# Minibinder against an enoyl-CoA hydratase/isomerase family protein

The target is an enoyl-CoA hydratase/isomerase family protein from Pseudomonas aeruginosa; the sequence shown may be one domain of it.

Target: MFIAAINGLALGGGCELALACDLRLMAEDDQVERFLGQPEVLIGLIPGGGGTQMLARSLGVARALELCLEGQLLEPRQALALGLVNGLAPAEELLEAADALAQRLSRRSPQAVRLIKRSIYQAASRDWTEGMASEKAGFLSAASQGNTRRAMREYIERVRTIVREERPFRRADFDDLIEGNAIDMAYR
Starting binder: DRRDGASRIRARRVGNIPIIIIDRFEFPPLSRLSDDDLRELDEVIREYFRDNPEEVNADYFRYLFGL

This is the structural model for those sequences.
């Protein structure tokens, strides 16, 4: 049984790491922007670490399509409203909340925890191995395209600028990508 | 200034329950976990699945982190 404590940005591989955990808590704070999401489509990629599979199983097809195809970045309240995180906490209380949850779960029968988890995942996860293989093949195909490589270089330069300026990422930093105005993503 | 590493992950255990703390994990092509973060994450994950080899998501974690 794994608990994710999401204390900042959890994008792409970070979102997949959080989704790989069984339960998720996320910090909420009025001055720090935190996002959970799979923005890969914005540069011509797809999630390559299970994101499409975990999102579809967690949210159903329509929500998972929207998140992945729009490259949505979910704020803490949005993630909670969709049921993608189990709870929110103030940033300074996040780790205490995660510890308290872990303490309660660690006092359960380990066998009961394993059997409950197995039963729930079996109900949610038909053809898991095939789904993971299909996603990996799609990721490799998308990553091999020339327009994706160009878009990746442009994205990397933008992120390097933000990091060099030592400021948090904001939704506005990606508005032109979201609108399709910054990078020619005509798939060729 | 080379402390501008894009990703930061911590891992710990409370009893037999691993907690994965995601302080910052940016979009993967730009983000690399530090060697220390990877070692900490890997140690917690490997120890957990050594003690719980029947856990249903064990192979998924091995796939995700190349374990």
């Amino acid at each position: 049984m794994f608990i994710a404590a999401i204390n900042g940005l959890a994008l792409g591989g970070g979102c997949e790491l959080a989704l790989a955990c069984d339960l998720r808590l996320m910090a909420e704070d009025d001055q720090v922007e935190r996002f959970l999401g799979q923005p890969e489509v914005l540069i011509g990629l797809i999630p390559g670490g299970g994101g499409t599979q975990m999102l579809a199983r967690s949210l159903g097809v329509a929500r998972a399509l929207e998140l992945c195809l729009e490259g949505q970045l979910l704020e803490p309240r949005q993630a909670l409203a969709l049921g993608l995180v189990n709870g929110l906490a103030p940033a300074e209380e996040l780790l205490e909340a995660a510890d308290a949850l872990a303490q309660r779960l660690s006092r359960r029968s380990p066998q009961a925890v394993r059997l409950i988890k197995r039963s729930i995942y079996q109900a949610a996860s038909r053809d898991w191995t095939e789904g993971m293989a299909s996603e990996k093949a799609g990721f490799l195909s998308a990553a091999s395209q020339g327009n994706t490589r160009r878009a990746m270089r442009e994205y990397i330069e933008r992120v390097r600028t933000i990091v060099r300026e030592e400021r948090p990422f904001r939704r506005a930093d990606f508005d032109d990508l979201i609108e399709g105005n910054a990078i020619d993503m005509a798939y060729r | 200034d080379r402390r501008d590493g894009a990703s930061r992950i911590r891992a710990r255990r409370v009893g037999n329950i691993p907690i994965i703390i995601i302080d910052r994990f940016e979009f993967p092509p730009l983000s690399r976990l530090s060697d220390d973060d990877l070692r900490e994450l890997d140690e917690v994950i490997r120890e957990y699945f050594r003690d719980n080899p029947e856990e249903v998501n064990a192979d998924y974690f091995r796939y995700l982190f190349g374990l």

Structures and outcomes alike are computed, not measured: each change in binding reflects how a structure prediction model rates that variant's interface.

## Step 1: Ile17Val/Asn57Ala/Tyr60Arg

Introduced into the binder, Ile17Val/Asn57Ala/Tyr60Arg gives a predicted affinity that is improved. On strand 2, Val17 keeps all of Ile17's neighbours: target Met1, Ile3, Ala102, Leu105 and Ser106. In the loop near the binder's end, Ala57 gives up a hydrogen bond to target Lys117. Tyr60 lay against target Ala20, Met54 and Trp128 and bonded to the backbone of Gly49; Arg60 stays on Ala20, bonds to Tyr121 and forms a salt bridge with Asp22. That new charge pairing may help, although Lys117, also positive, is close, and the three mutations cannot be separated. All three are carried forward.

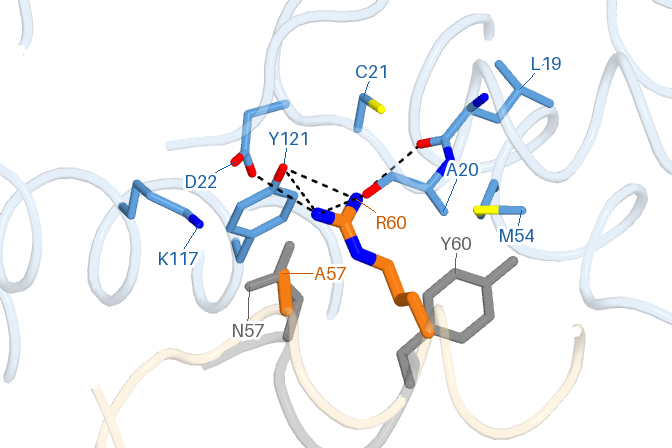
Tyr60Arg and Asn57Ala in close-up, old side chains gray, new ones orange and target residues blue, including Ala20, Asp22, Lys117 and Tyr121. Throughout, dashed lines are the polar contacts of just the one model drawn; only those that persist from model to model count as bonds in the text.

## Step 2: Tyr48Phe

Predicted binding strength for the Tyr48Phe variant seems level with the best design so far. Tyr48, on helix 1, lies against target Phe2 and hydrogen-bonds to the backbone of Met1. Phe48 keeps the aromatic contact but has no hydroxyl, so the bond goes. That bond probably contributes little here. The best design so far keeps Tyr48.

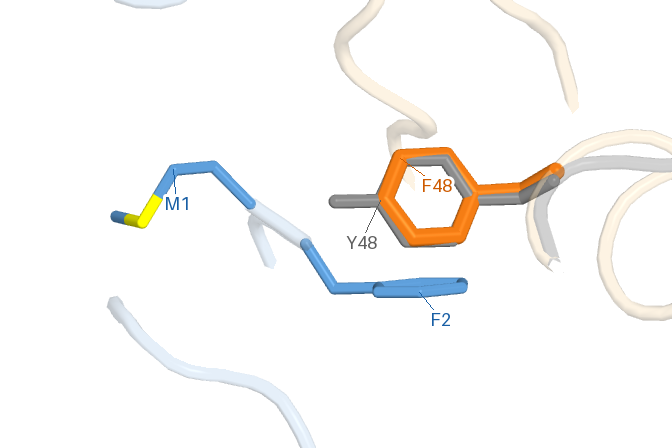
Close-up of Tyr48Phe with target Met1 and Phe2.

## Step 3: Arg12Asp

The Arg12Asp variant is predicted to bind the target less avidly than the best design so far. Arg12, on strand 1, forms a salt bridge with target Asp99. Asp12 has no lasting contact with the target, and nearby Val14 and Asn16 lose their backbone hydrogen bonds to target Ser106. The likely reason is charge: an acid cannot pair with Asp99. Arg12 stays.

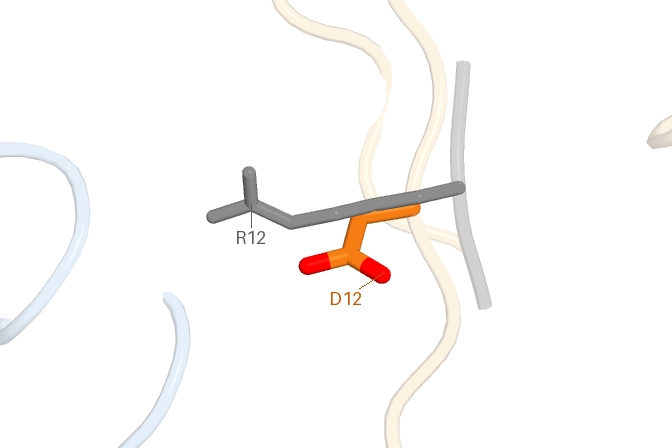
Close-up of Arg12Asp, with the old binder laid onto the new pose and no target residue near enough to be drawn.

## Step 4: Glu54Asp

Introduced into the binder, Glu54Asp gives an affinity that is predicted to be conserved. Glu54 sits in the loop after helix 1, in a salt bridge with target Arg114. Asp54 carries the same charge on a shorter side chain and no longer makes that bridge, probably for want of reach. Elsewhere, binder Tyr63 gains a contact with target Gly49, but whether this offsets the loss is unclear. Glu54 stays.

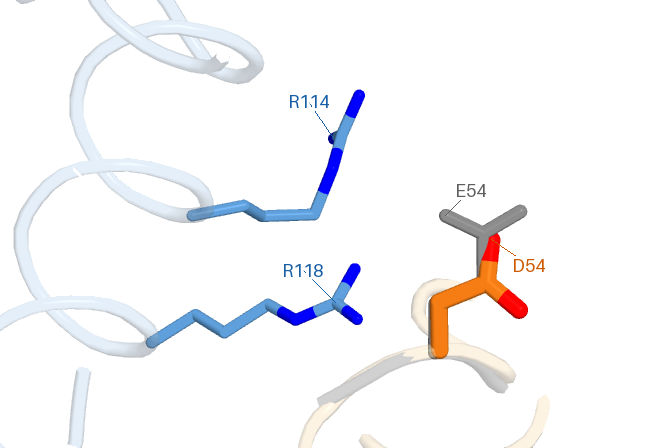
Close-up of Glu54Asp with target Arg114 and Arg118.

## Step 5: Phe25Leu/Val56Ala/Leu64Lys

Predicted binding strength for the Phe25Leu/Val56Ala/Leu64Lys variant seems higher than for the best design so far. All three positions are in loops. Leu25 keeps the backbone hydrogen bonds with target Leu9 and Leu11 and the contact with Gly14, but leaves Gly13. Ala56 drops a slight touch on target Arg118. Lys64 loses Leu64's contacts with target Glu16, Leu17 and Gly49. The listed contacts mostly shrink, so they do not explain the gain, nor do they show which mutation deserves credit. All three are carried forward.

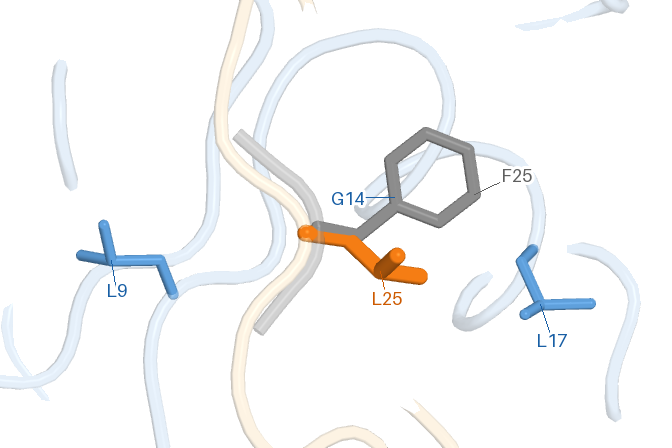
Close-up of Phe25Leu, with the old binder laid onto the new pose and target Leu9, Gly14 and Leu17 drawn.

## Step 6: Asn16Gly/Ile45Val/Phe65Ile

The Asn16Gly/Ile45Val/Phe65Ile variant is likely, by prediction, to bind the target far less avidly than the best design so far. Asn16, in the loop between the strands, hydrogen-bonds through its backbone to target Ser106. Gly16 loses that bond, as does neighbouring Val14. Glycine still has a backbone, so its extra flexibility may be what unsettles this stretch. On helix 1, Val45 grazes target Phe2 much as Ile45 did, while Ile65 has a weaker hold on target Leu17 than Phe65. The mutations are not separated, and none is kept.

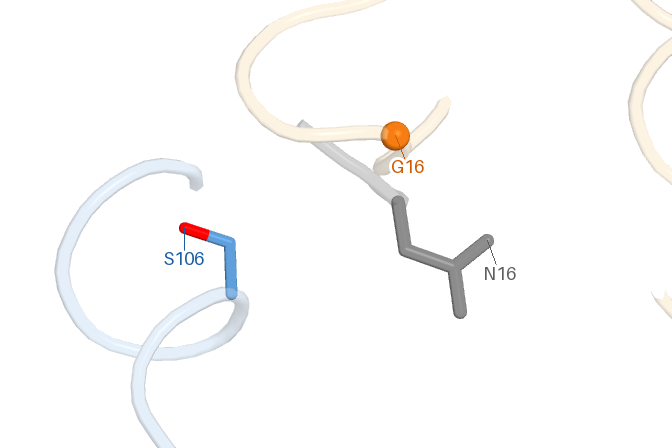
Close-up of Asn16Gly with target Ser106.

## Step 7: Phe61Leu

Introduced into the binder, Phe61Leu gives a predicted affinity that is compromised. Phe61, in the loop near the binder's end, lies among target Phe2, Leu17, Ala20 and Cys21. Leu61 stays against Phe2 and Ala20 but loses Leu17 and Cys21. Leucine is just as greasy but smaller and not aromatic, so it probably fills this patch less well. Phe61 stays.

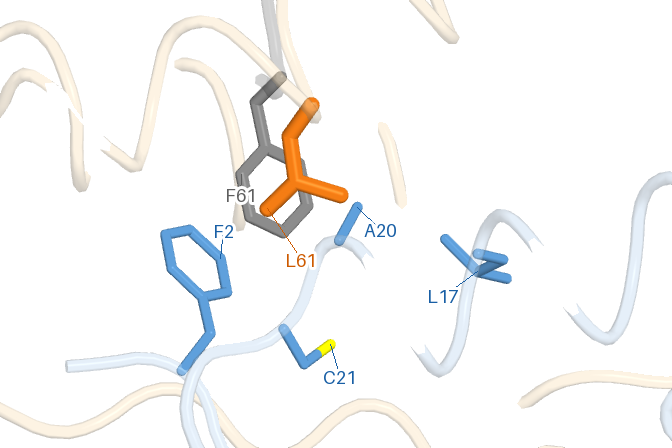
Close-up of Phe61Leu with target Phe2, Leu17, Ala20 and Cys21.

## Step 8: Ile19Gly

Predicted binding strength for the Ile19Gly variant seems far lower than for the best design so far. Ile19, on strand 2, rests against target Ala98, Asp99 and Ala102. Gly19 is not placed with confidence, so its contacts cannot be read. The simplest inference is that glycine, with no side chain, leaves this greasy contact empty. Ile19 stays.

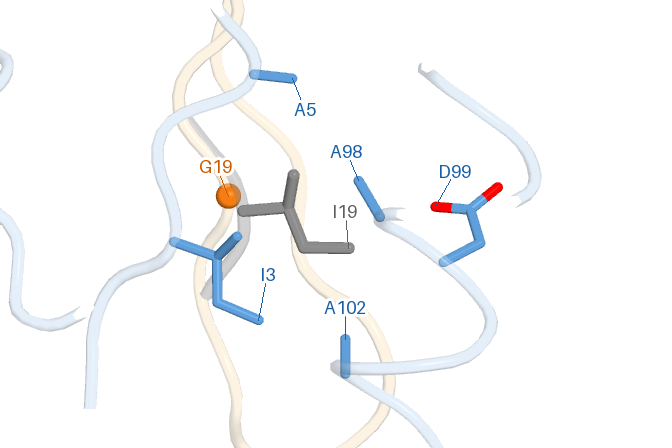
Close-up of Ile19Gly with target Ile3, Ala5, Ala98, Asp99 and Ala102.

## Step 9: Phe27Leu/Pro28Leu/Arg60Ile

The Phe27Leu/Pro28Leu/Arg60Ile variant is predicted to bind the target much less avidly than the best design so far. Phe27, in the loop after strand 2, reaches target Leu11, Gly12, Pro39, Glu40 and Ile43; Leu27 touches only Gly13. Leu28 newly meets Pro39, where Pro28 had no lasting contact. Arg60 lay against target Ala20 and bonded to Tyr121, but Ile60 merely grazes Glu16, Ala20 and Gly49. Losing the broad Phe27 ring may matter most, though the combination cannot prove it. None of the three is kept.

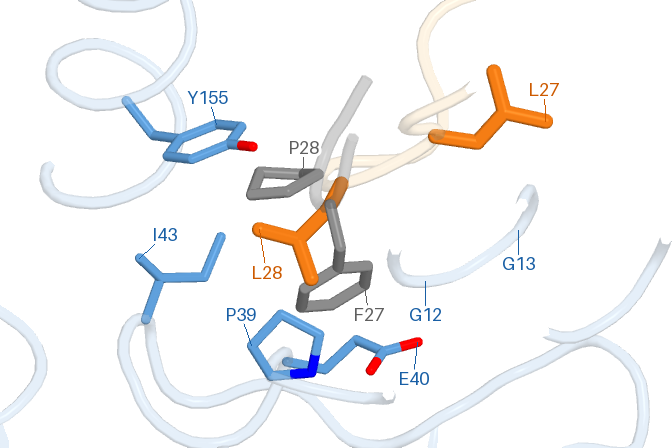
Close-up of Phe27Leu and Pro28Leu, with the old binder laid onto the new pose and target residues including Gly12, Pro39, Glu40 and Ile43.

## Step 10: Arg10Gln/Tyr48Glu/Glu55Asp

Introduced into the binder, Arg10Gln/Tyr48Glu/Glu55Asp gives an affinity that is predicted to be compromised. On strand 1, Gln10 gives up faint touches on target Asn7 and Leu95. Glu48 keeps both of Tyr48's contacts, with Phe2 and the Met1 backbone. In the loop after helix 1, Asp55 keeps the salt bridge with target Lys117 but leaves Arg114 and comes near Asp22, whose like charge may repel it. Val14 and Asn16 also lose their bonds to target Ser106. No single mutation can be blamed, and none is kept.

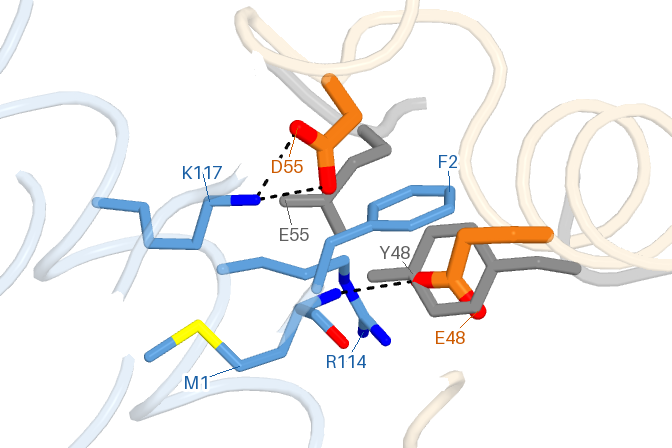
Close-up of Tyr48Glu and Glu55Asp with target Met1, Phe2, Arg114 and Lys117.

## Step 11: Lys64Leu

Predicted binding strength for the Lys64Leu variant seems higher than for the best design so far. Lys64, in the loop near the binder's end, has no lasting contact with the target. Leu64, the starting residue at this position, lies against target Glu16 and Leu17. Binder Phe65 also settles against Gly48 and Gly49, and Asn16 gains a hydrogen bond to Ser106. A greasy side chain probably suits the surface beside Leu17 better than a charged one. Leu64 is carried forward.

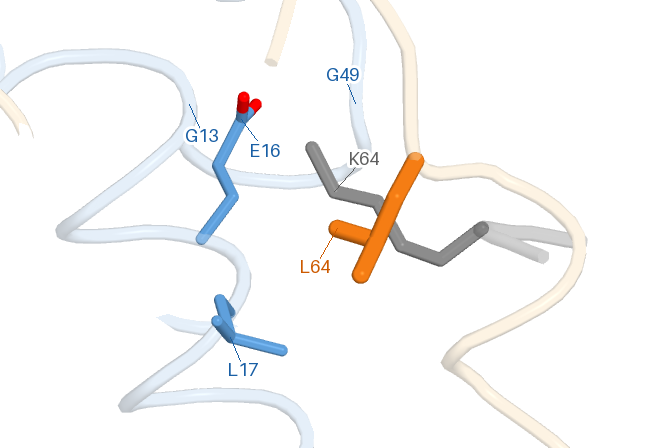
Close-up of Lys64Leu with target Gly13, Glu16, Leu17 and Gly49.

## Step 12: Val14Ile/Pro18Val/Leu25Phe

The Val14Ile/Pro18Val/Leu25Phe variant is likely, by prediction, to bind the target far less avidly than the best design so far. On strand 1, Ile14 stays against target Asp99, Ala102 and Gln103 but loses the backbone bond to Ser106. On strand 2, Val18 keeps its place by Phe2 and adds a backbone bond with Met1. Phe25 regains Gly13. Asn16 loses both its bonds to Ser106, so the added bulk may have shifted this edge. The contacts do not say which mutation is responsible, and none is kept.

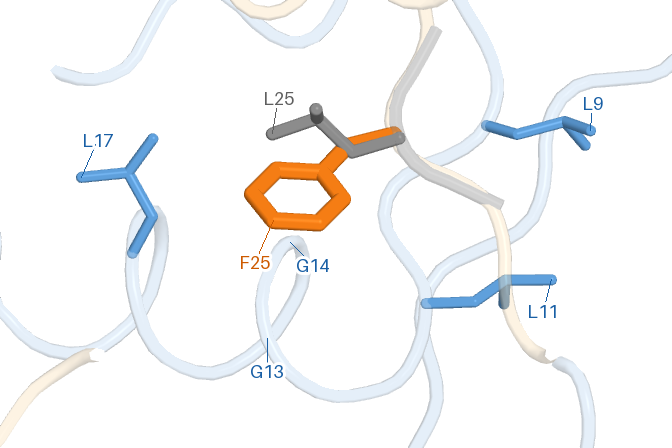
Close-up of Leu25Phe with target Leu9, Leu11, Gly13, Gly14 and Leu17.

## Step 13: Val14Ile/Leu25Phe/Glu26Ile

Introduced into the binder, Val14Ile/Leu25Phe/Glu26Ile gives a predicted affinity that is severely compromised. Here Ile14 keeps every contact of Val14, including the bond to target Ser106. Phe25 adds Gly13 and Leu17, and Ile26, next to it in the loop, lies against Leu9 and Leu11, which Glu26 only brushed. Against these gains, Asn16 loses its bonds to Ser106 and Phe27 leaves Leu11. The contacts do not account for so large a drop. None of the mutations is kept.

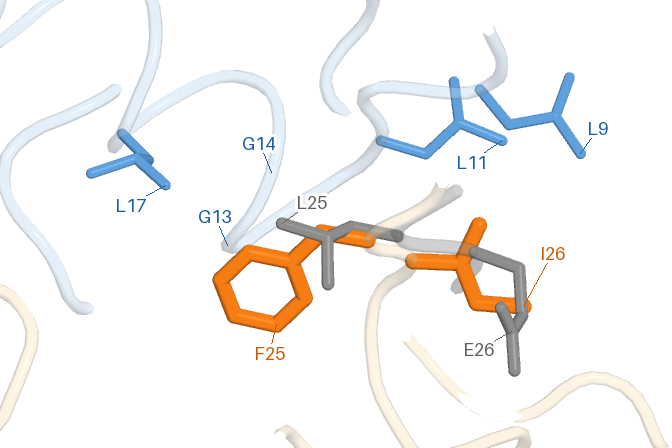
Close-up of Leu25Phe and Glu26Ile with target Leu9, Leu11, Gly13, Gly14 and Leu17.

## Step 14: Arg2His/Asn52Glu/Leu64Ile

Predicted binding strength for the Arg2His/Asn52Glu/Leu64Ile variant seems far lower than for the best design so far. Residue 2, near the start of the chain, has no lasting target contact as either Arg or His. Glu52, just after helix 1, gains a salt bridge with target Arg114. Ile64 keeps Glu16 but trades Leu17 for Gly49. Val14 and Asn16 lose their bonds to Ser106. The altered shape at position 64 may contribute, but the mutations are not separated. None is kept.

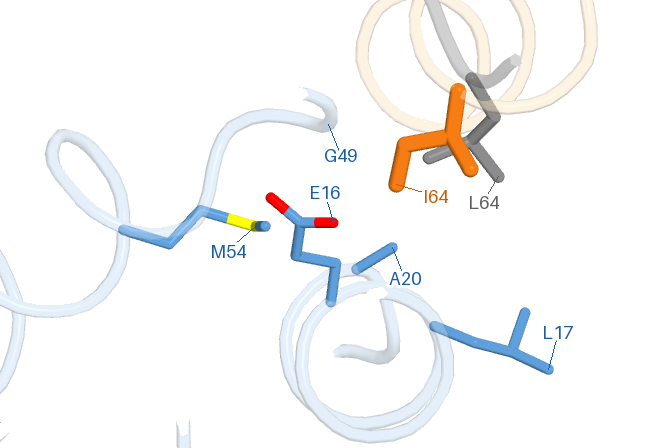
Close-up of Leu64Ile, with the old binder laid onto the new pose and target Glu16, Leu17, Ala20, Gly49 and Met54 drawn.

## Step 15: Arg2His/Arg12Leu/Arg24Ile

The Arg2His/Arg12Leu/Arg24Ile variant is predicted to bind the target far less avidly than the best design so far. His2 again touches nothing. Leu12 cannot replace Arg12's salt bridge with target Asp99, and Ile19 loses its contact with Asp99 too. In the loop after strand 2, Ile24 rests against Leu9, which Arg24 only grazed. Losing the positive charge opposite Asp99 is a likely part of the cause. None of the mutations is kept.

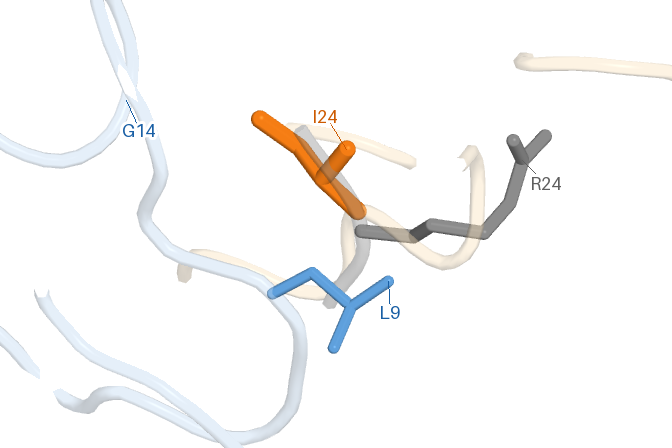
Close-up of Arg24Ile with target Leu9 and Gly14.

## Step 16: Leu25Phe

Introduced into the binder, Leu25Phe gives an affinity that is predicted to be compromised. Tested alone, Phe25 keeps the backbone bonds with target Leu9 and Leu11 and the contact with Gly14, and adds Gly13. Meanwhile Phe27 leaves Gly12, and Phe65 leaves Gly48 and Gly49. The larger ring may fit at its neighbours' expense. Leu25 stays.

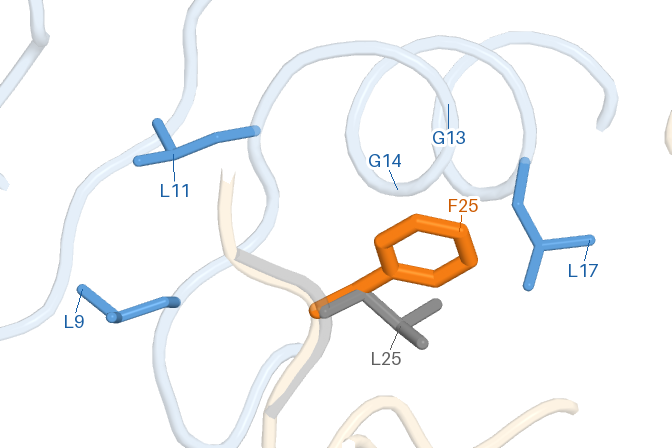
Close-up of Leu25Phe with target Leu9, Leu11, Gly13, Gly14 and Leu17.

## Step 17: Arg12Lys/Arg24Ser/Arg60Glu

Predicted binding strength for the Arg12Lys/Arg24Ser/Arg60Glu variant seems far lower than for the best design so far. Lys12 keeps the salt bridge with target Asp99, and Ser24 brushes Leu9 as Arg24 did. Glu60 changes more: it leaves Ala20 and Tyr121 and only skims Ser125 and Trp128. That lost footing may explain part of the drop, but the three mutations came together. None is kept.

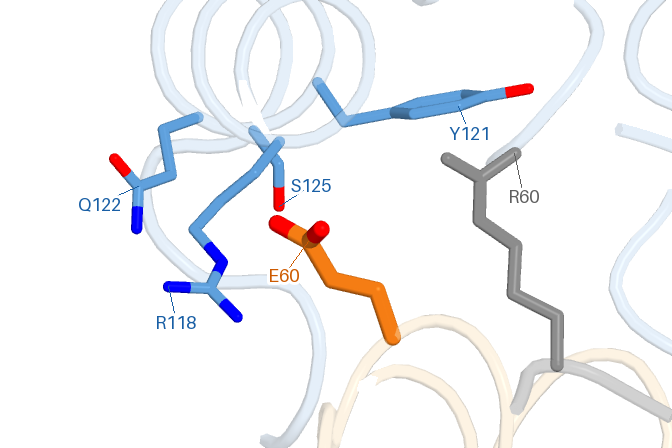
Close-up of Arg60Glu, with the old binder laid onto the new pose and target Arg118, Tyr121, Gln122 and Ser125 drawn.

## Step 18: Glu55Asp

The Glu55Asp variant is likely, by prediction, to bind the target much less avidly than the best design so far. Tested alone, Asp55 keeps the salt bridge with target Lys117, loses contact with Arg114 and comes near the like-charged Asp22. Asn16 also loses one bond to Ser106, and Phe61 leaves Leu17. The shorter acid probably sits less favourably among these charges. Glu55 stays.

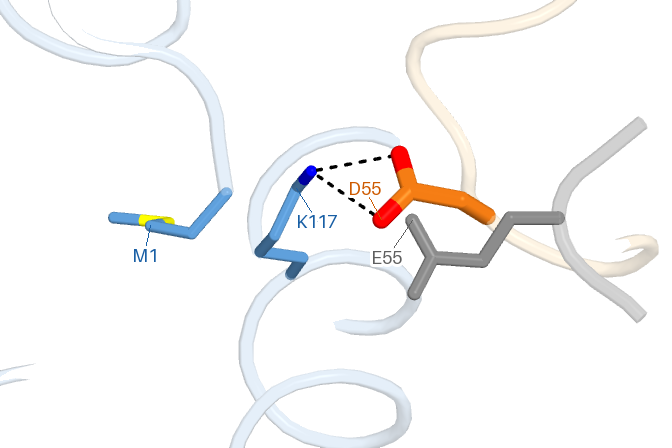
Close-up of Glu55Asp, with the old binder laid onto the new pose and target Met1 and Lys117 drawn.

## The final design

The overall best is the design from the Lys64Leu step. It differs from the start by Ile17Val, Phe25Leu, Val56Ala, Asn57Ala and Tyr60Arg, and is predicted to bind far better.

Final binder: DRRDGASRIRARRVGNVPIIIIDRLEFPPLSRLSDDDLRELDEVIREYFRDNPEEAAADRFRYLFGL

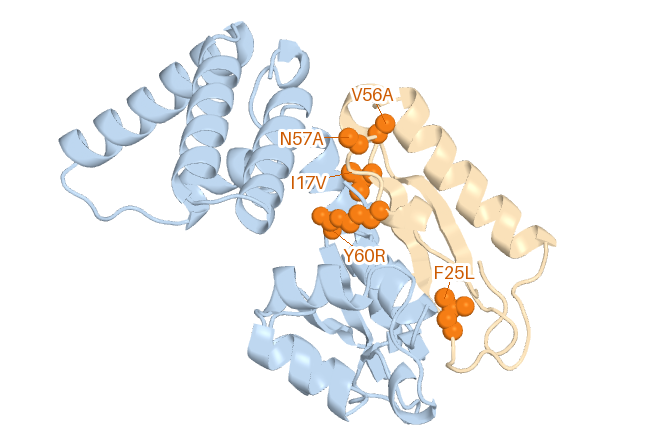
The whole final complex, target pale blue and binder pale orange, with the side chains that differ from the start as orange spheres.

## What this target wants from a binder

The predictions favor a greasy strand 2 along the target's first strand. Ile19 is the clearest case there, and glycine is to be avoided; Val17 is compatible with the best design, but was never tested alone.

On strand 1, position 12 needs a positive charge facing Asp99. Asp fails alone and Leu fails in company; Lys keeps the bridge, but its combination also does poorly. Val14 and Asn16 are best left alone, since their bonds to Ser106 vanish in many weaker variants, though not in all.

In the loops, Leu is favored over Phe at 25, and Phe over Leu at 61. Phe27 probably matters too, though Leu there was tried only in company. Position 64 favors Leu over Lys, with Ile doubtful.

Near Lys117 and Arg114, Glu55 is favored, and even Asp is a poor substitute. Glu54 and Tyr48 are more forgiving: Asp and Phe, respectively, are predicted to do equally well. At 60, Arg appears in the best design, while Ile and Glu appear only in much weaker combinations.

Above all, a new contact is no guarantee of a predicted gain: several variants add one and still do worse.